Interviewer: The target is Carrier domain-containing protein: MSTTAREAVAEIWAEVLGTSIDEESDFFLLGGHSLLATQMVARLEAALGVKVTMREVLEYPEFGEFADLVTQRVDTAAPTA

The starting minibinder is: SEEREFFRLLNIVFAGFILSREELEEFFEEEEGSGSWREEIRSALRELERLIESNPELRRKFEETVRQFLRDLLQ

Backbone model:
């Protein structure tokens, strides 16, 4: 079964941060930092084919908002036709 | 919150240690070679210093988070 974009983000965050992730999880409050953020962004590009900037990680540090951003970007990049 | 602002500022500073100059220019949306990202990082450092001087819990978090960041860099 295919993993949704949102599920992929949650899995990557859980692996990078070493903890479970919910909608209110904050990347930096859970022990993340900029180096881990670059690793997380690189893994997202590898898994989903979308680019996310460091500014966006800092601006949207909560999982729900961040996952929404990523999902929308995946949906926009995917051919609808 | 003050804690969320603290972590945002700290991670701007950390970005200065790990991002290339080209990546920093992109991050701060500045013209190539302008160098204004240096002042953004200096400003973040000044505000961090203010926060940790006024809040012992943030000082402790600063020390702990810097230690973890450095450990991860050395892996």
């Amino acid at each position: 079964m295919s993993t949704t974009a949102r599920e992929a983000v949650a899995e990557i965050w859980a692996e990078v941060l070493g903890t479970s992730i919910d909608e209110e999880s904050d990347f930096f409050l859970l022990g993340g930092h900029s180096l881990l953020a670059t690793q997380m962004v690189a893994r997202l590009e590898a898994a989903l084919g979308v680019k996310v900037t460091m500014r966006e990680v800092l601006e949207y540090p909560e999982f729900g908002e961040f996952a929404d951003l990523v999902t929308q970007r995946v949906d926009t990049a995917a051919p609808t036709a | 919150s003050e804690e969320r602002e603290f972590f945002r500022l700290l991670n701007i500073v950390f970005a200065g240690f790990i991002l290339s100059r080209e990546e920093l220019e992109e991050f701060f949306e500045e013209e190539e070679g302008s160098g204004s990202w240096r002042e953004e990082i200096r400003s973040a450092l000044r505000e961090l210093e203010r926060l940790i001087e006024s809040n012992p819990e943030l000082r402790r978090k600063f020390e702990e988070t810097v230690r973890q960041f450095l450990r991860d860099l050395l892996q």

Every structure and outcome here is predicted, and nothing rests on measured binding.

How does the binder mutant with Arg21Glu and Gln68Ser stack up against the starting design, our reference?

Designer: Roughly level in predicted binding. Position 21, in helix 2, makes no lasting target contact with either charge. In helix 4, Gln68 grazes target His33, and serine only brushes target Gly31 and His33. The reference stays.

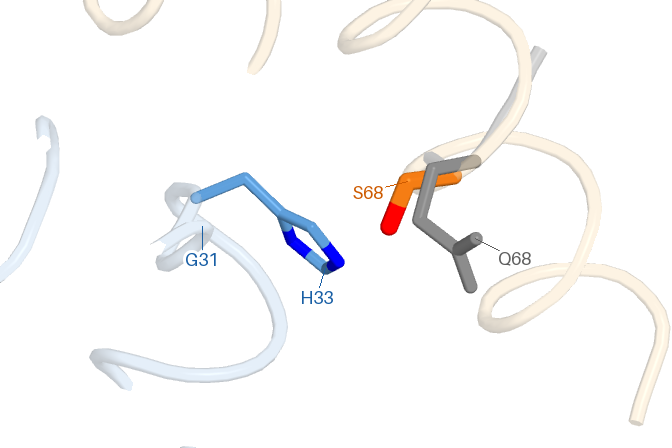
Binder Gln68Ser, with the old side chain gray, the new one orange, and target Gly31 and His33 blue. The close-ups each come from a single predicted structure, whose polar contacts are dashed; a bond that most other predictions lack is treated as absent in the text.

Interviewer: Is Phe14Leu with Gln68Ser expected to keep, gain or lose binding?

Designer: It is expected to gain, and becomes the reference. In helix 1, Phe14 rests against target His33, whereas leucine only skims target His33 and Ser34. Ser68 stays marginal. Since Gln68Ser also appears in the previous, level mutant, Phe14Leu is the likelier cause, though its lighter contact doesn't explain the gain.

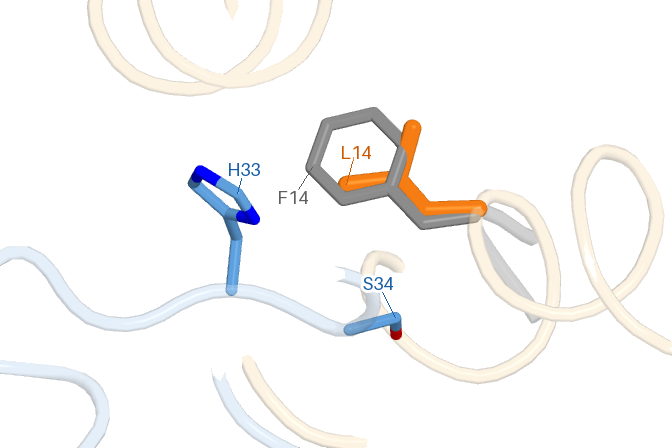
Binder Phe14Leu beside target His33 and Ser34.

Interviewer: Do Ser68His and Asp72Asn undermine what the reference does well?

Designer: Yes, predicted binding weakens. His68 adds a hydrogen bond to the target's Gly31 backbone and leans on its His33. Asn72, also in helix 4, keeps aspartate's hydrogen bond and packing with that histidine. Losing the negative charge may matter, but the contacts don't account for the decline, and neither mutation is isolated.

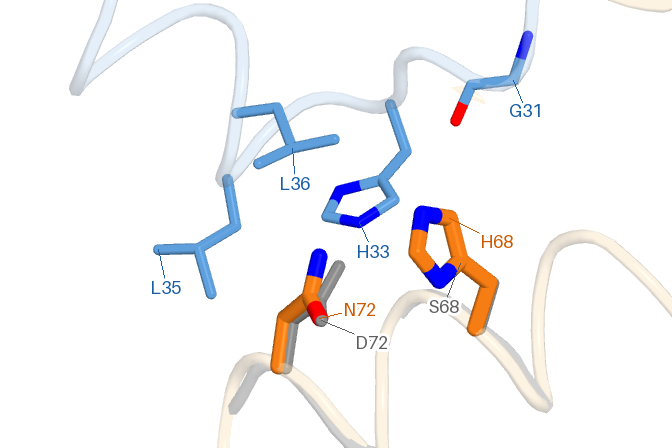
Binder Asp72Asn and Ser68His with target Gly31, His33, Leu35 and Leu36.

Interviewer: Assess whether Leu19Tyr with Ser68Tyr damages binding.

Designer: It does; modelled binding suffers badly. In the loop after helix 1, Tyr19 keeps leucine's contact with target Met54 and adds a hydrogen bond to target Thr38. Tyr68 still just grazes target His33, while binder Leu73 loses target Leu35. The bulkier rings may shift how the binder sits.

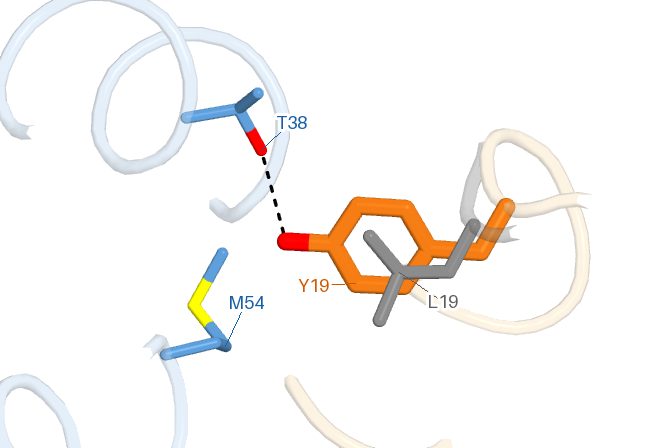
Binder Leu19Tyr near target Thr38 and Met54.

Interviewer: What affinity change is expected for Gly33Glu with Ser68Gln?

Designer: None to speak of is predicted, so neither is kept. The binder's loop position 33 has no stable target contact either way, and glutamine at 68 brushes target His33 as serine does. Binder Glu29 picks up contact with target Arg55, to no evident benefit.

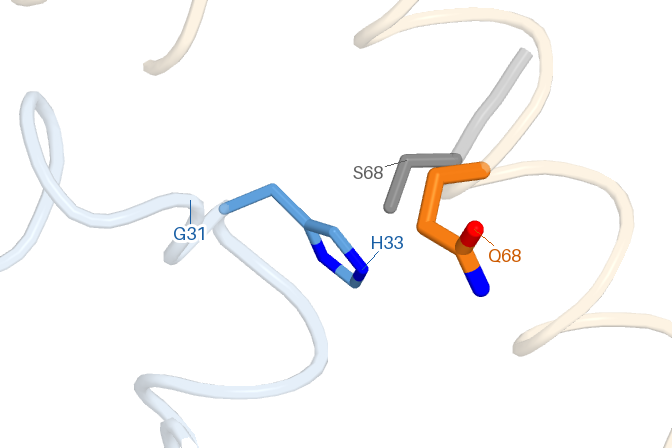
Binder Ser68Gln beside target Gly31 and His33.

Interviewer: How does Ala15Leu with Ile18Val compare with the reference?

Designer: It comes out ahead in predicted binding, and both mutations carry forward. In helix 1, Ala15 hardly reaches target Ser34, while leucine settles against target Ser34 and Met54. Ile18 lies against target Ser34 and Leu35; the smaller valine meets target Leu35 and Thr38. Growing one hydrophobic side chain while trimming its neighbour a turn away plausibly improves the fit, but the credit belongs to the pair.

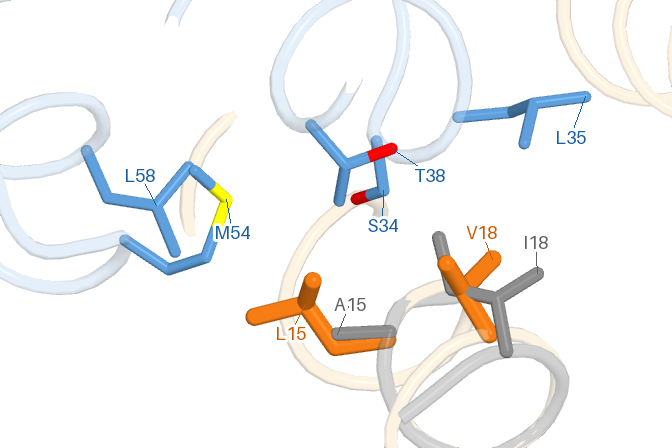
Binder Ile18Val and Ala15Leu with target Ser34, Leu35, Thr38, Met54 and Leu58.

Interviewer: Do Arg4Lys and Leu70Glu undermine this new reference?

Designer: No, the mutant is predicted to keep pace, without replacing it. Arg4, early in helix 1, hydrogen-bonds to the target's Glu59 backbone and rests on its Pro61. Lysine instead forms salt bridges with target Asp26 and Glu62, apparently an even trade. Position 70 holds no target contact either way.

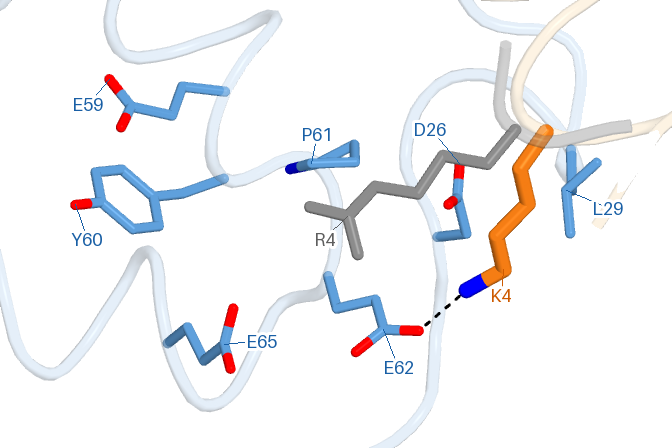
Binder Arg4Lys among target Asp26, Glu59, Pro61 and Glu62.

Interviewer: Does Phe7Leu with Glu26Asp damage binding?

Designer: It doesn't; computed binding is stable. Leucine at helix 1 position 7 covers target Phe28 and Leu29 as phenylalanine does, suggesting that this greasy patch needs no aromatic partner. Binder position 26 stays out of the interface. Binder Arg4 exchanges its bond to target Glu59 for a salt bridge with target Glu62. The reference stands.

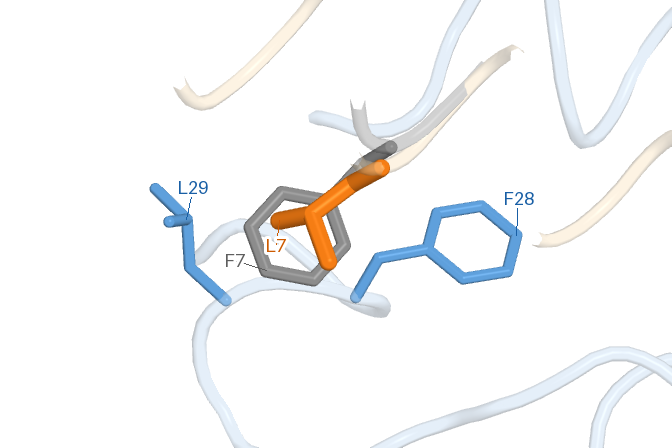
Binder Phe7Leu against target Phe28 and Leu29.

Interviewer: What should happen to affinity with Val18Tyr and Phe69Ser?

Designer: A large decrease is predicted. In the reference, Val18 meets target Leu35 and Thr38, and Phe69 in helix 4 covers target His33 and Leu35. The mutant cannot be placed reliably on the target, so its contacts are unknown. Crowding at 18, lost hydrophobic cover at 69, or both could be responsible.

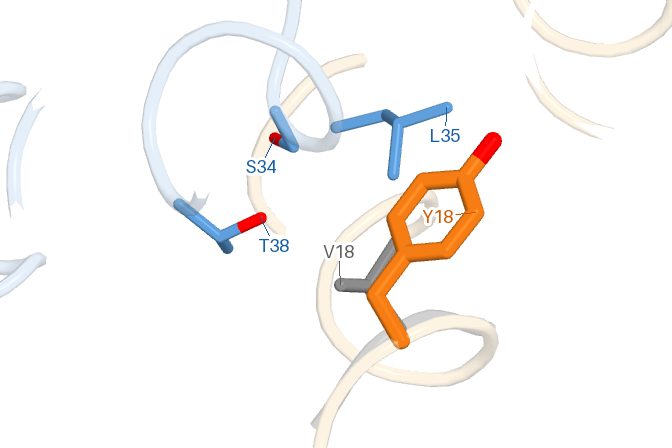
Binder Val18Tyr with target Ser34, Leu35 and Thr38.

Interviewer: Where does Phe7Leu with Glu49Gln stand against the reference?

Designer: About even in modelled binding, and it isn't adopted. Leu7 again preserves the packing against target Phe28 and Leu29, and binder Arg4 again switches from target Glu59 to Glu62. Position 49, in helix 3, has no regular target partner, charged or neutral.

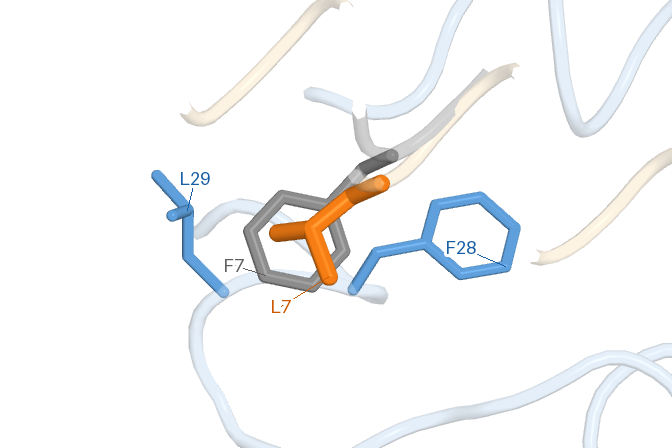
Binder Phe7Leu beside target Phe28 and Leu29.

Interviewer: Should Phe7Tyr with Ser68Ala keep, gain or lose binding?

Designer: It is expected to keep it, leaving the reference unchanged. Tyrosine lies against the same target pair, Phe28 and Leu29, so its hydroxyl seems tolerated. Ser68 skims target Gly31 and His33, and alanine only the histidine, so little is given up.

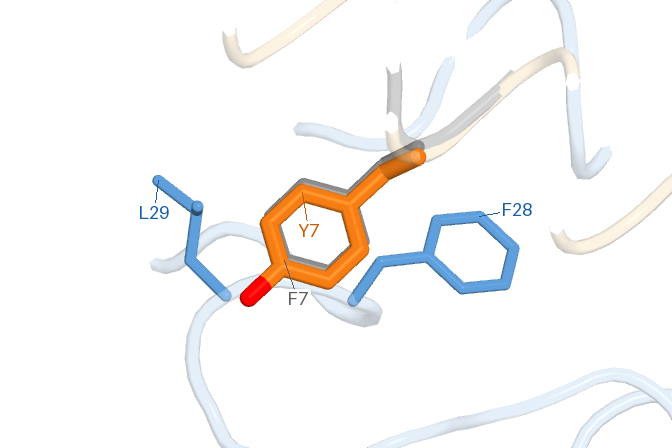
Binder Phe7Tyr beside target Phe28 and Leu29.

Interviewer: Do Arg4Lys and Val18Trp undercut the reference?

Designer: Yes, severely, according to the prediction. Trp18 still contacts target Leu35 and Thr38, but Lys4 gives up arginine's contacts and finds no lasting replacement. Arg4Lys is tolerated alongside Leu70Glu, so suspicion falls on tryptophan, which may be too large for the space valine occupies.

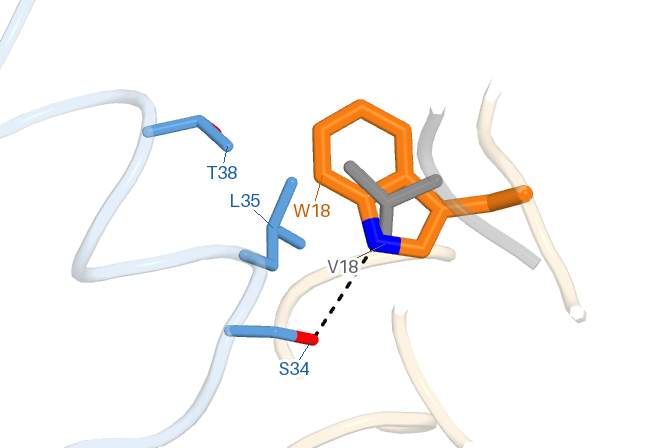
Binder Val18Trp with target Ser34, Leu35 and Thr38.

Interviewer: Assess whether Leu15Phe with Glu29Ser harms binding.

Designer: It does; predicted binding suffers. Phe15 retains target Ser34 and Met54 and also reaches target Leu58, but binder Val18 loses target Thr38. In a binder loop, Ser29 drops glutamate's salt bridge to target Arg55. Either the ring's bulk or the missing charge pair could be the cost.

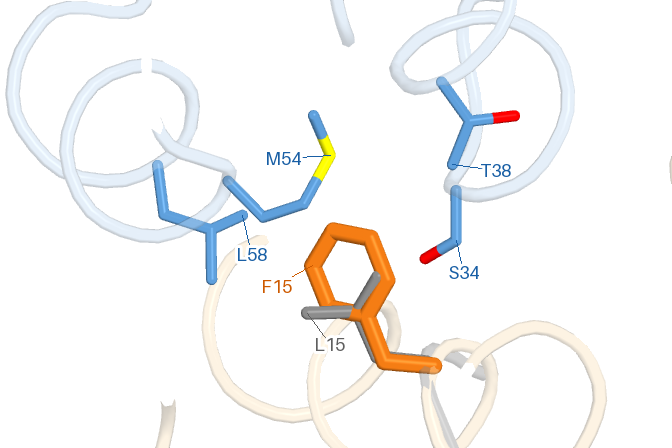
Binder Leu15Phe among target Ser34, Thr38, Met54 and Leu58.

Interviewer: What is the expected affinity change for Glu3Leu with Asp72Tyr?

Designer: A steep predicted decrease. In helix 1, Leu3 rests on target Leu29 as glutamate does. Tyr72 abandons aspartate's hydrogen bond and packing with target His33 and lies against target Leu35 and Leu36. Binder Val18 also loses target Thr38, and binder Arg4 trades target Glu59 for a salt bridge with target Glu65. The lost histidine bond is a plausible cause, though the mutations aren't separated.

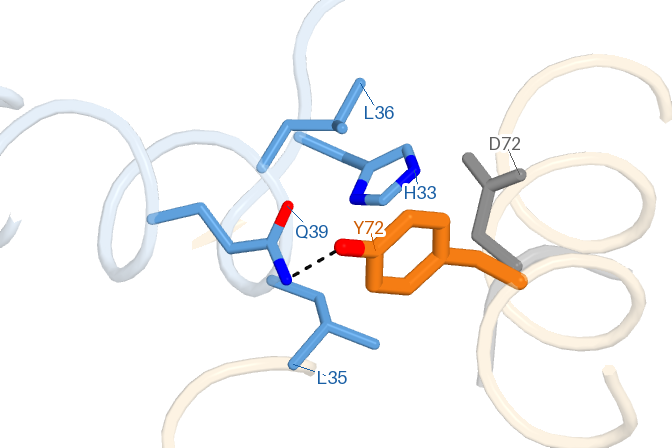
Binder Asp72Tyr with target His33, Leu35, Leu36 and Gln39.

Interviewer: How does Arg4Lys with Leu51Val measure up?

Designer: Roughly level in computed binding, so the reference holds. Lysine again replaces arginine's contacts at target Glu59 and Pro61 with salt bridges to target Asp26 and Glu62. Neither residue at 51, in helix 3, engages the target.

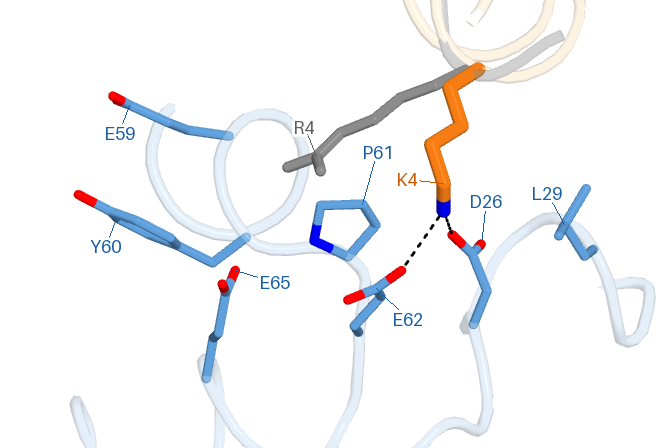
Binder Arg4Lys near target Asp26, Glu59, Pro61 and Glu62.

Interviewer: Is Leu15Val with Leu73Val likely to keep, gain or lose binding?

Designer: It is predicted to lose binding. Val15 only grazes target Ser34 and Met54, where leucine packs, while Val73 in helix 4 still reaches target Leu35. Binder Asn11 gains contact with target Leu58, but binder Arg4 and Val18 lose their links to target Glu59 and Thr38, respectively. Valine may be too short at 15, although shortening 73 could contribute.

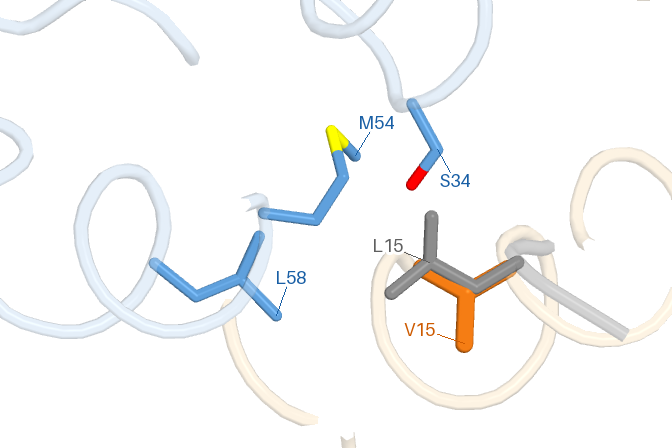
Binder Leu15Val with target Ser34, Met54 and Leu58.

Interviewer: Do Arg4Lys and Lys61Leu undermine the reference?

Designer: No, predicted binding keeps pace, and neither mutation is retained. Lys4 makes the same switch to target Asp26 and Glu62, and binder position 61, in helix 4, has no persistent target contact before or after.

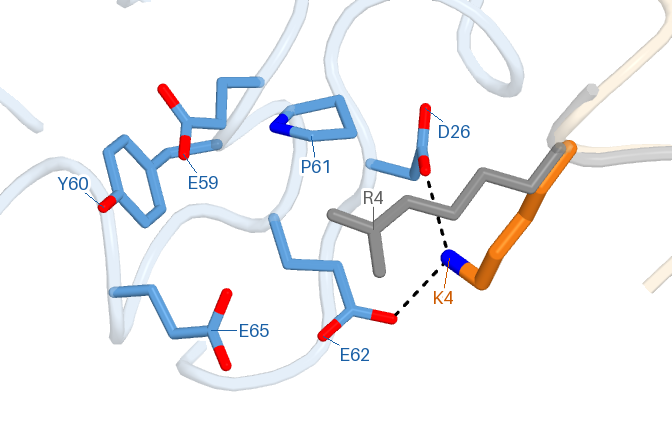
Binder Arg4Lys beside target Asp26, Glu59, Pro61 and Glu62.

Interviewer: Which design is best overall?

Designer: The one carrying Phe14Leu, Ala15Leu, Ile18Val and Gln68Ser. It is predicted to bind far better than the start, with a confidently modelled interface.

Its sequence is: SEEREFFRLLNIVLLGFVLSREELEEFFEEEEGSGSWREEIRSALRELERLIESNPELRRKFEETVRSFLRDLLQ

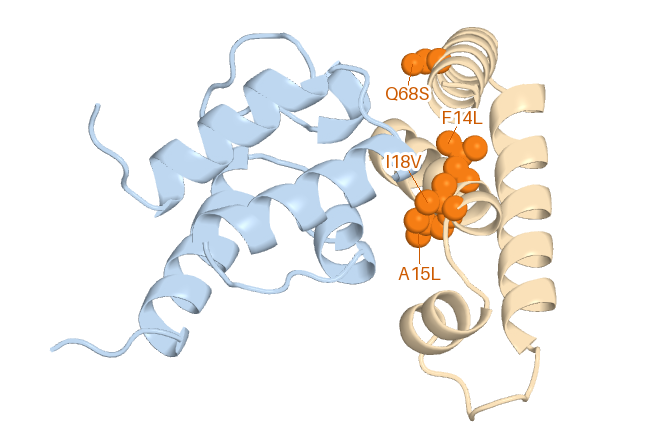
The final complex, with the target pale blue, the binder pale orange, and side chains that differ from the start as orange spheres.

Interviewer: What does this target want from a binder?

Designer: The predictions favor carefully sized hydrophobic side chains on helix 1: leucine at 14, leucine at 15 against target Ser34 and Met54, and valine at 18 against target Leu35 and Thr38. Position 7 can cover target Phe28 and Leu29 with phenylalanine, leucine or tyrosine. The favored design also keeps Leu19 on target Met54, and Phe69, Asp72 and Leu73 around target His33 and Leu35.

Binder Asn11 hydrogen-bonds to target Ser34, and binder Phe27 lies against target Met54, Arg55 and Leu58, though neither is varied. Binder Glu29 pairs with target Arg55, and position 4 accepts arginine or lysine beside the target's acidic residues.

With the caution that mutations come in pairs, the predictions argue against aromatic rings at 15, 18, 19 and 72, against shrinking 15 or 69, and against removing the negative charge at 29 or 72. They show no evident gain from mutations outside the interface, and an extra hydrogen bond is no guarantee of one within it.